# Tuning a minibinder against a Knr4/Smi1-like protein

The target is a Knr4/Smi1-like domain-containing protein from Ajellomycetaceae.

Target sequence: MPYADPMEAGPSNSDSNSTFSPNKEAIKADIEALRSAFASRCVDPPLGWPAIHAFESRYGIILPEPYRTFVAEVASGCRDGPPEYGLNTLSNCCNRDDPDMARLALPFPLTKKWLWEDSPEPPEGFPSSAIGQDGEADIFGRGCLDLGTEGCGMDWYLIITGQQRGQIWLLTGEGAVPFGELFESMKVQPGFAGWALHWAAGKELMGSDEEYSM

Starting binder: MSKREEYKHEVLGNYVIQKKLVKVIIKNATPEQREELGEILDRFFAAFFAAMRIVIFSDDEDNIDKEYVEEKIEQQEEAIEEMKELLEEVEAQ

All structures and binding effects here are computed predictions that only experiments could confirm.

## Mutant 1

Do V16L and K19Q leave the starting binder's affinity intact?

Prediction: No, affinity drops sharply. On binder helix 1, V16 rests against target E204 and Y212, while K19 forms salt bridges with target E84, E150 and E204. The mutant cannot be placed reliably. Losing the charge facing that acidic cluster is a plausible cause, though V16L may contribute. The start remains the working design.

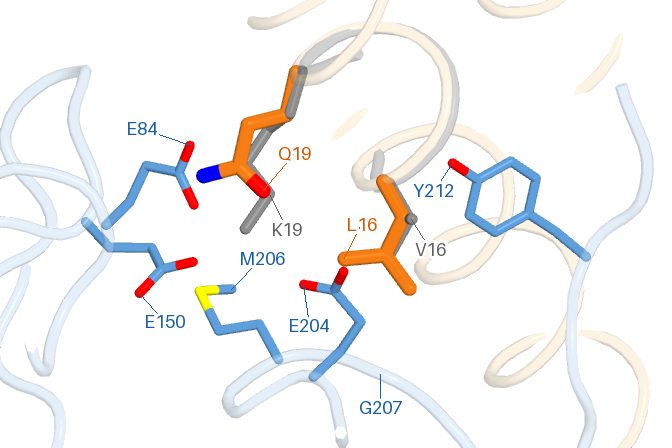
K19Q and V16L, overlaid on the earlier pose near target E84, E150, E204 and Y212, with old side chains gray, new ones orange and target residues blue. Dashes in these pictures mark polar contacts in a single prediction; the description keeps to bonds found in a majority of the models.

## Mutant 2

Is the binder worse after E5R, H9E, V16N and L21F?

Prediction: Yes, it binds worse. These helix 1 positions originally meet target E184, S208, Y212 and M214, respectively, with H9 making only slight contact. E5R should relieve repulsion from target E184, but the new pose is uncertain, and the other mutations could mask any benefit.

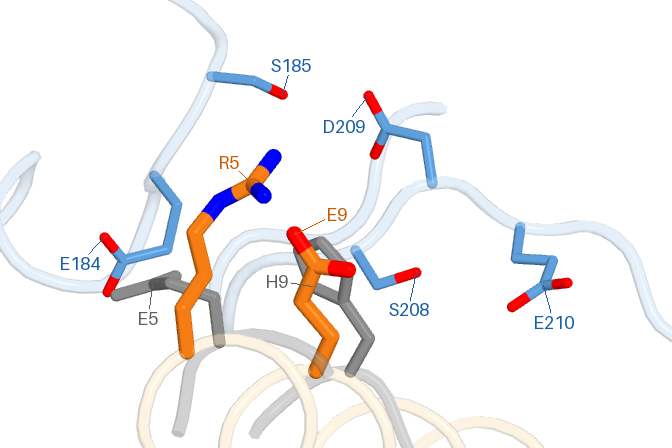
E5R and H9E near target E184, S208 and E210.

## Mutant 3

How would you describe the impact of H9N and R53L on binding?

Prediction: Strongly negative, most likely. On binder helix 2, R53 lies against target L115 and pairs with D118 and E174. Leucine cannot form those salt bridges, which may explain the loss, although H9N is not tested separately and no dependable pose emerges.

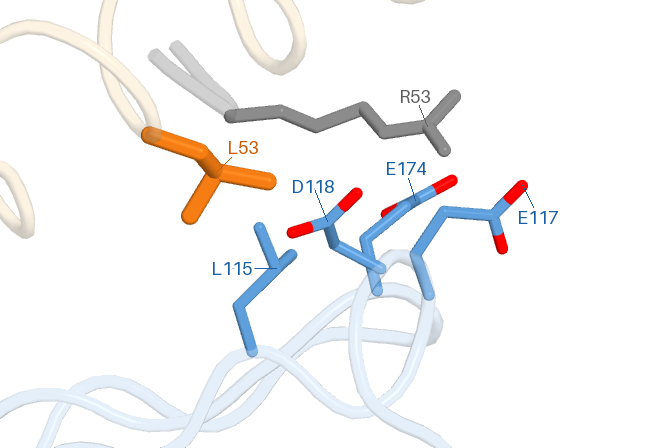
R53L near target L115, D118 and E174.

## Mutant 4

Does a version with K23M, F45L, R53W and F57Y bind better than the working design?

Prediction: No, it is a far poorer binder. It gives up the charges facing target E84, D118 and E174, and alters the rings touching target C152 and the strand at G175 to V177. With the binding mode unresolved, no single mutation can be blamed.

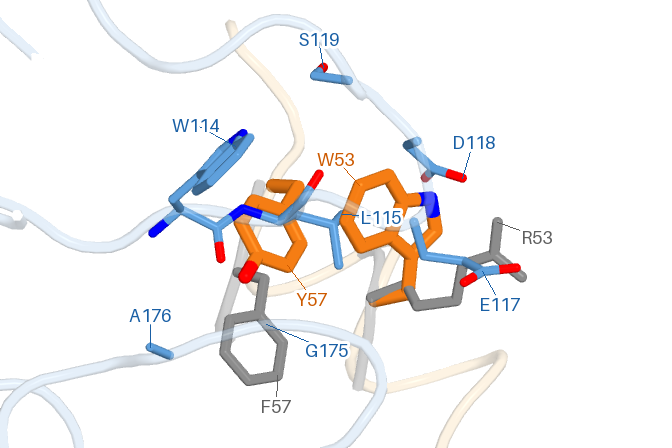
F57Y and R53W, overlaid on the earlier pose near target L115, D118 and G175.

## Mutant 5

What would you expect from L12D and F45H?

Prediction: Expect much weaker binding. Binder L12 and F45 cover target M206 and C152, respectively. Polar replacements probably suit these hydrophobic, sulfur-containing partners poorly, though there is no trustworthy pose to check. The working design is still the start.

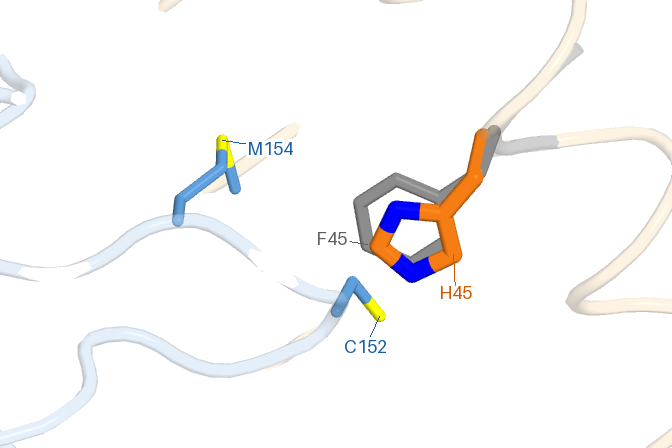
F45H, overlaid on the earlier pose near target C152 and M154.

## Mutant 6

Do L12F and K66E leave affinity unchanged?

Prediction: No, affinity rises greatly. On helix 1, F12 keeps leucine's contact with target M206 and also reaches F183. Binder position 66, on helix 3, has no lasting target contact either way, so the larger ring is the likelier cause. The gain comes despite lost contacts from binder I17, K19 and D59 to target Y212, E150 and K113, respectively. Both mutations are carried forward.

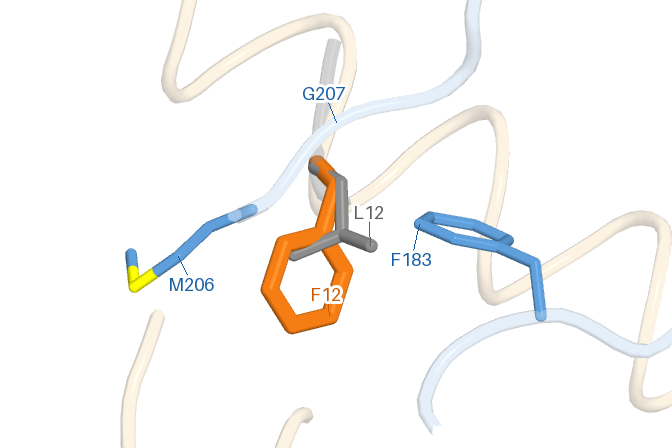
L12F near target F183 and M206.

## Mutant 7

Is the binder worse than the working design after H9K, K23R, I56V and D59I?

Prediction: No, it binds better. Binder K9 still meets target F183 and S208, though without histidine's hydrogen bond or Y212 contact. Binder R23 and V56 keep their predecessors' partners, I59 grazes target D118, and F12 gains target L182. These small shifts do not single out a cause. All four mutations join the working design.

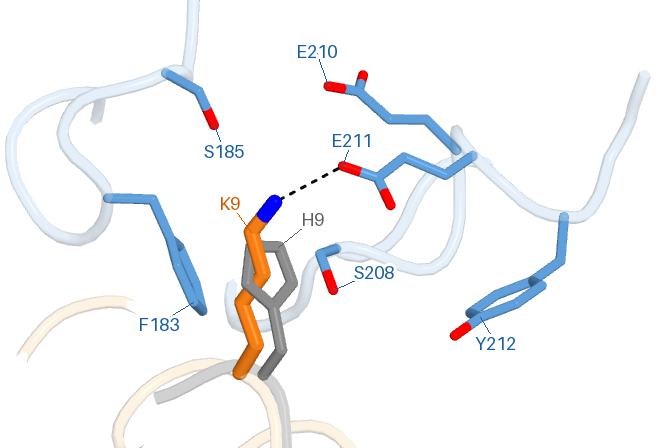
H9K near target F183, S208 and E210.

## Mutant 8

How do F12L, A50V, V55F and V56I affect binding?

Prediction: Very negatively, most likely. Binder F12 spans target L182, F183 and M206, V56 touches target L182 and K113, and A50 and V55 have no stable partners on the target. The mutant's placement is uncertain, but removal of the F12 ring is a reasonable suspect.

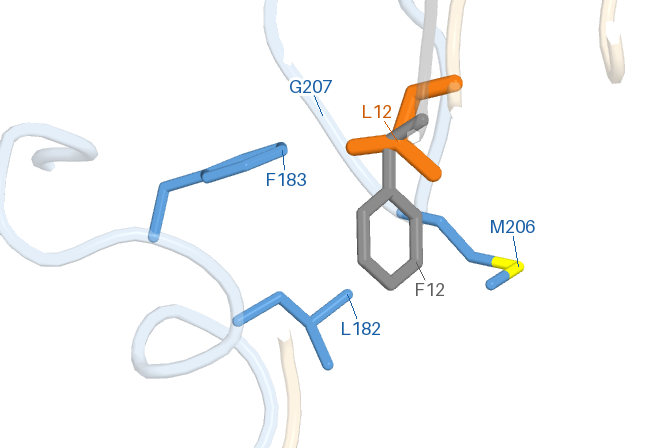
F12L near target L182, F183 and M206.

## Mutant 9

Does a version with K9I, F12I, Y15L and R23K outperform the working design?

Prediction: No, it binds far more poorly. Helix 1 loses the rings covering target M154, L182, F183 and M206, along with the lysine beside target S208, while R23K conserves charge. Reduced hydrophobic packing may be responsible, although no reliable complex is available to show it.

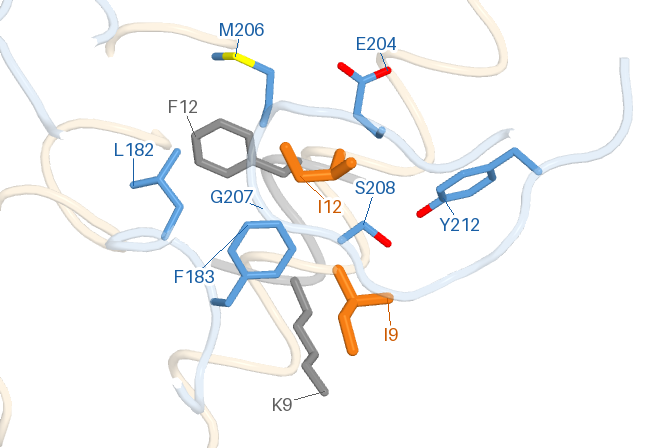
F12I and K9I near target L182, F183, M206 and S208.

## Mutant 10

What would you expect if F49H were applied?

Prediction: Expect stronger binding, probably. On helix 2, F49 sits against target C152, M154 and E174. Histidine stays against the latter two and adds hydrogen bonds to the C152 backbone and to E174. A ring with polar nitrogens seems to suit this partly polar site. The working design takes on F49H.

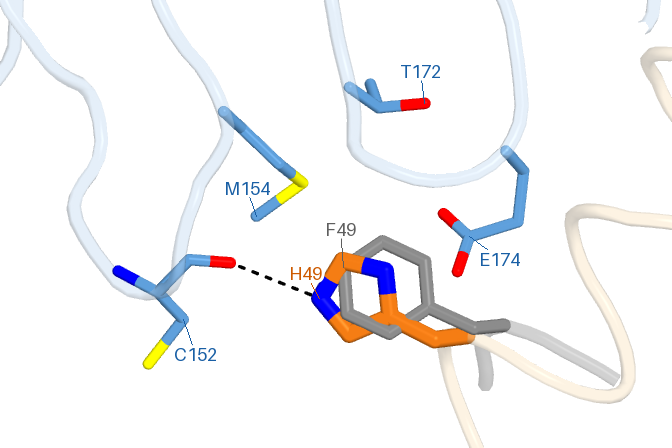
F49H near target C152, M154 and E174.

## Mutant 11

Does F12L alone leave affinity intact?

Prediction: No, affinity falls steeply. Leucine touches target M206 and G207 but misses L182 and F183, and binder E5 loses its hold on target F183 and E184. New contacts elsewhere, including binder K19 with target E150, do not compensate. This isolates the value of F12, which probably lies in its reach across the hydrophobic patch.

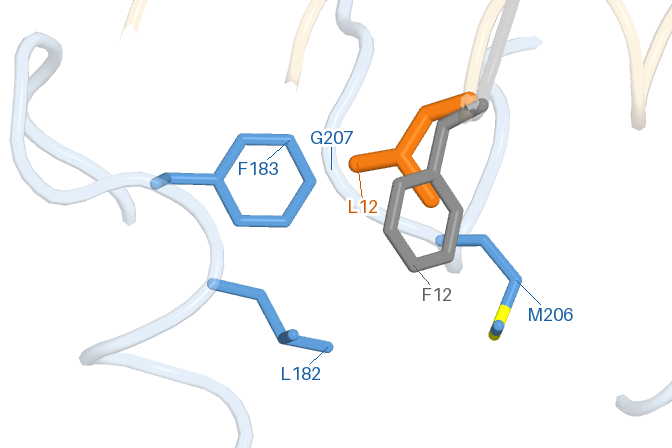
F12L beside target L182, F183, M206 and G207.

## Mutant 12

Is the binder worse after E61D?

Prediction: No, it binds about the same. Binder E61, in a loop, only brushes target K113, so the shorter aspartate has little to lose by falling out of contact. The working design keeps E61.

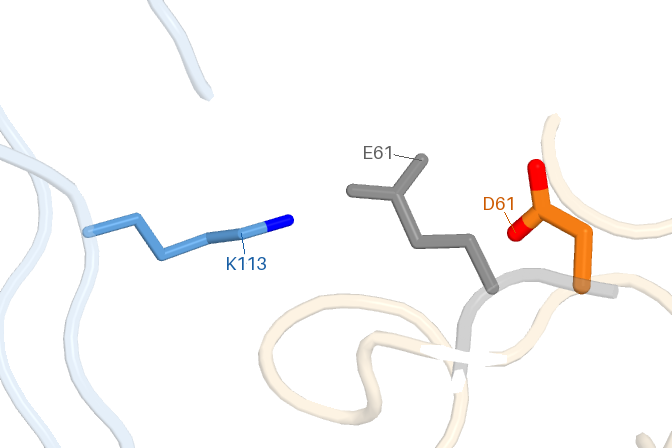
E61D near target K113.

## Mutant 13

How would you describe the combined impact of F12L and H49F?

Prediction: Negative, most likely. Binder position 12 loses target L182, and position 49 loses its hydrogen bonds to target C152 and E174. The drop is milder than with F12L alone, so the effects do not simply add. Here L12 retains target F183, which may be part of the reason.

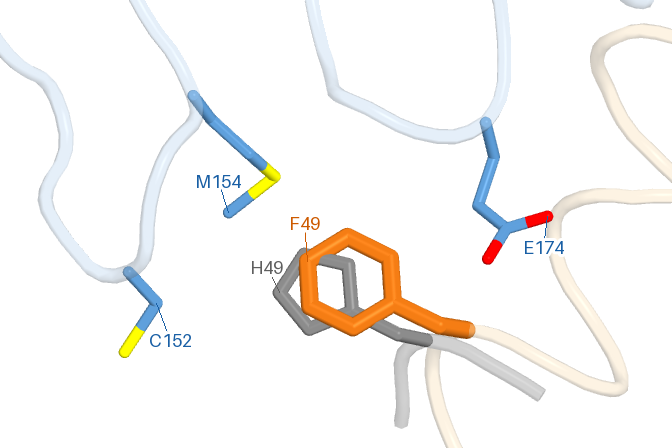
H49F near target C152, M154 and E174.

## Mutant 14

Is the K8R version a better binder than the working design?

Prediction: No, they are on par. Either helix 1 residue hydrogen-bonds to the backbone of target L182 and leans on F183. Arginine also approaches the like-charged target K113, with no evident net cost. Binder K8 stays.

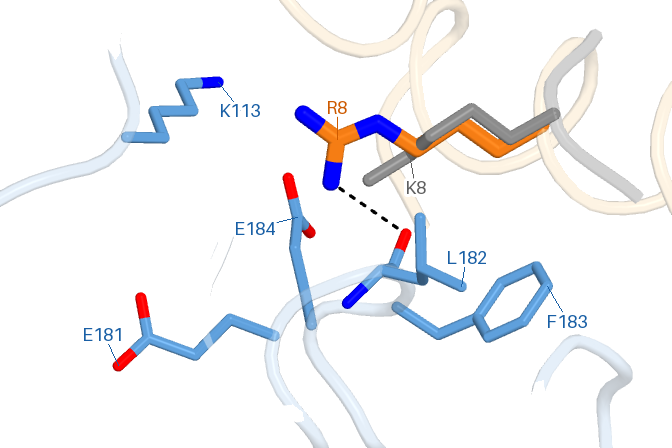
K8R near target K113, L182 and F183.

## Mutant 15

What would you expect from I59D?

Prediction: Expect roughly unchanged binding. Binder I59, in a loop, only skims target D118 and S119. Aspartate brings a like charge near D118, but this position seems too peripheral for that to matter. The working design keeps I59.

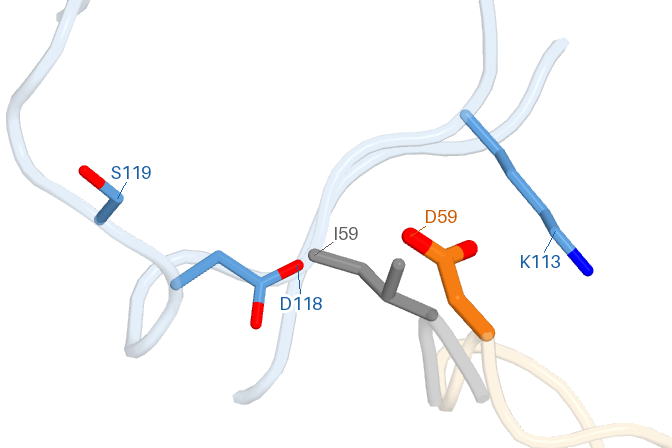
I59D near target K113, D118 and S119.

## Mutant 16

Does F57I preserve affinity?

Prediction: No, affinity drops sharply. On helix 2, F57 lies across target L115 and the stretch from E174 to V177. Isoleucine reaches only L115, and binder V56 loses its backbone hydrogen bond to target K113. The site appears to need a broad ring as well as hydrophobicity, and F57 stays.

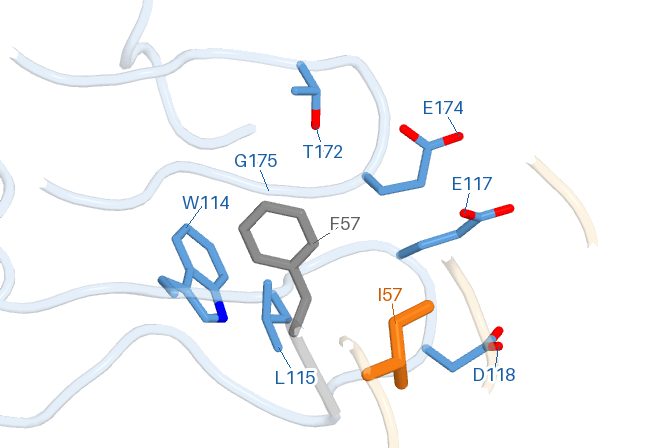
F57I near target L115, E174 and G175.

## Mutant 17

Is the binder worse after K19R and R23K?

Prediction: No, it binds about equally well. Both helix 1 positions keep their salt bridges to target E84, and R19 still pairs with target E204. Positive charge seems to matter more than which residue supplies it. The working design is unchanged.

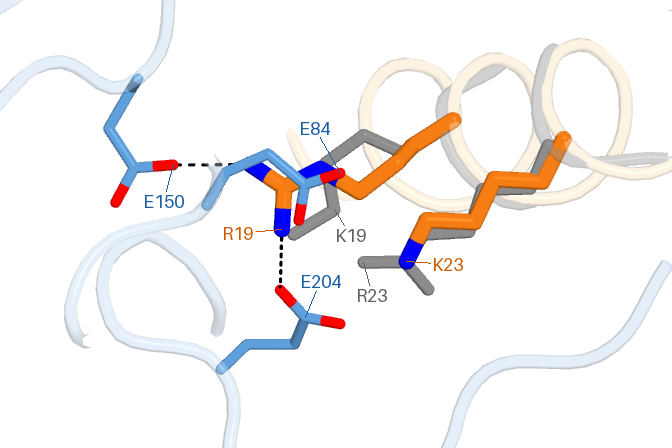
K19R and R23K near target E84, E150 and E204.

## What this target wants from a binder

The best design overall is mutant 10, predicted to bind far better than the start. It carries H9K, L12F, K23R, F49H, I56V, D59I and K66E.

Final sequence: MSKREEYKKEVFGNYVIQKKLVRVIIKNATPEQREELGEILDRFFAAFHAAMRIVVFSIDEDNIDEEYVEEKIEQQEEAIEEMKELLEEVEAQ

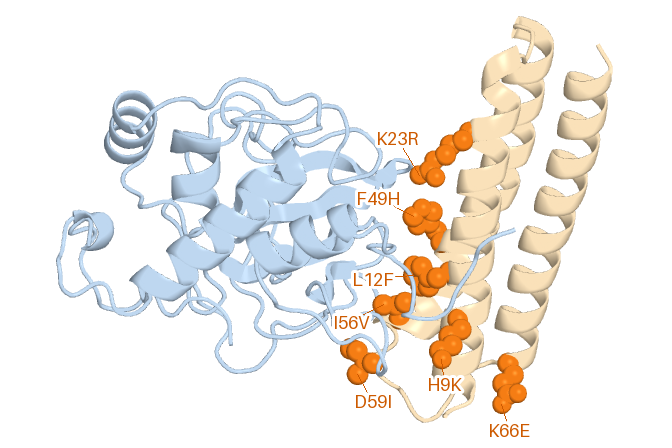
The final complex, with the target pale blue, the binder pale orange and side chains that differ from the start as orange spheres.

The predictions favor a phenylalanine anchor on each contacting helix: binder F12 over target L182, F183 and M206, and binder F57 over target L115 and E174 to V177. At binder position 49 they prefer histidine to phenylalanine, apparently because it combines packing with hydrogen bonds. Binder Y15, F45, F48 and M52 add packing around target C152 and M154, though none is tested alone.

Positive side chains also appear favored opposite the target's acidic residues: lysine or arginine at binder 19 and 23 for the E84 and E204 cluster, and binder R53, which pairs with target E117 in the final model. That evidence comes only from combined mutations.

The binder tolerates K8R and the loop mutations I59D and E61D. To preserve predicted affinity, avoid smaller aliphatic residues at 12 and 57, and be wary of removing the positive charges at 19, 23 and 53.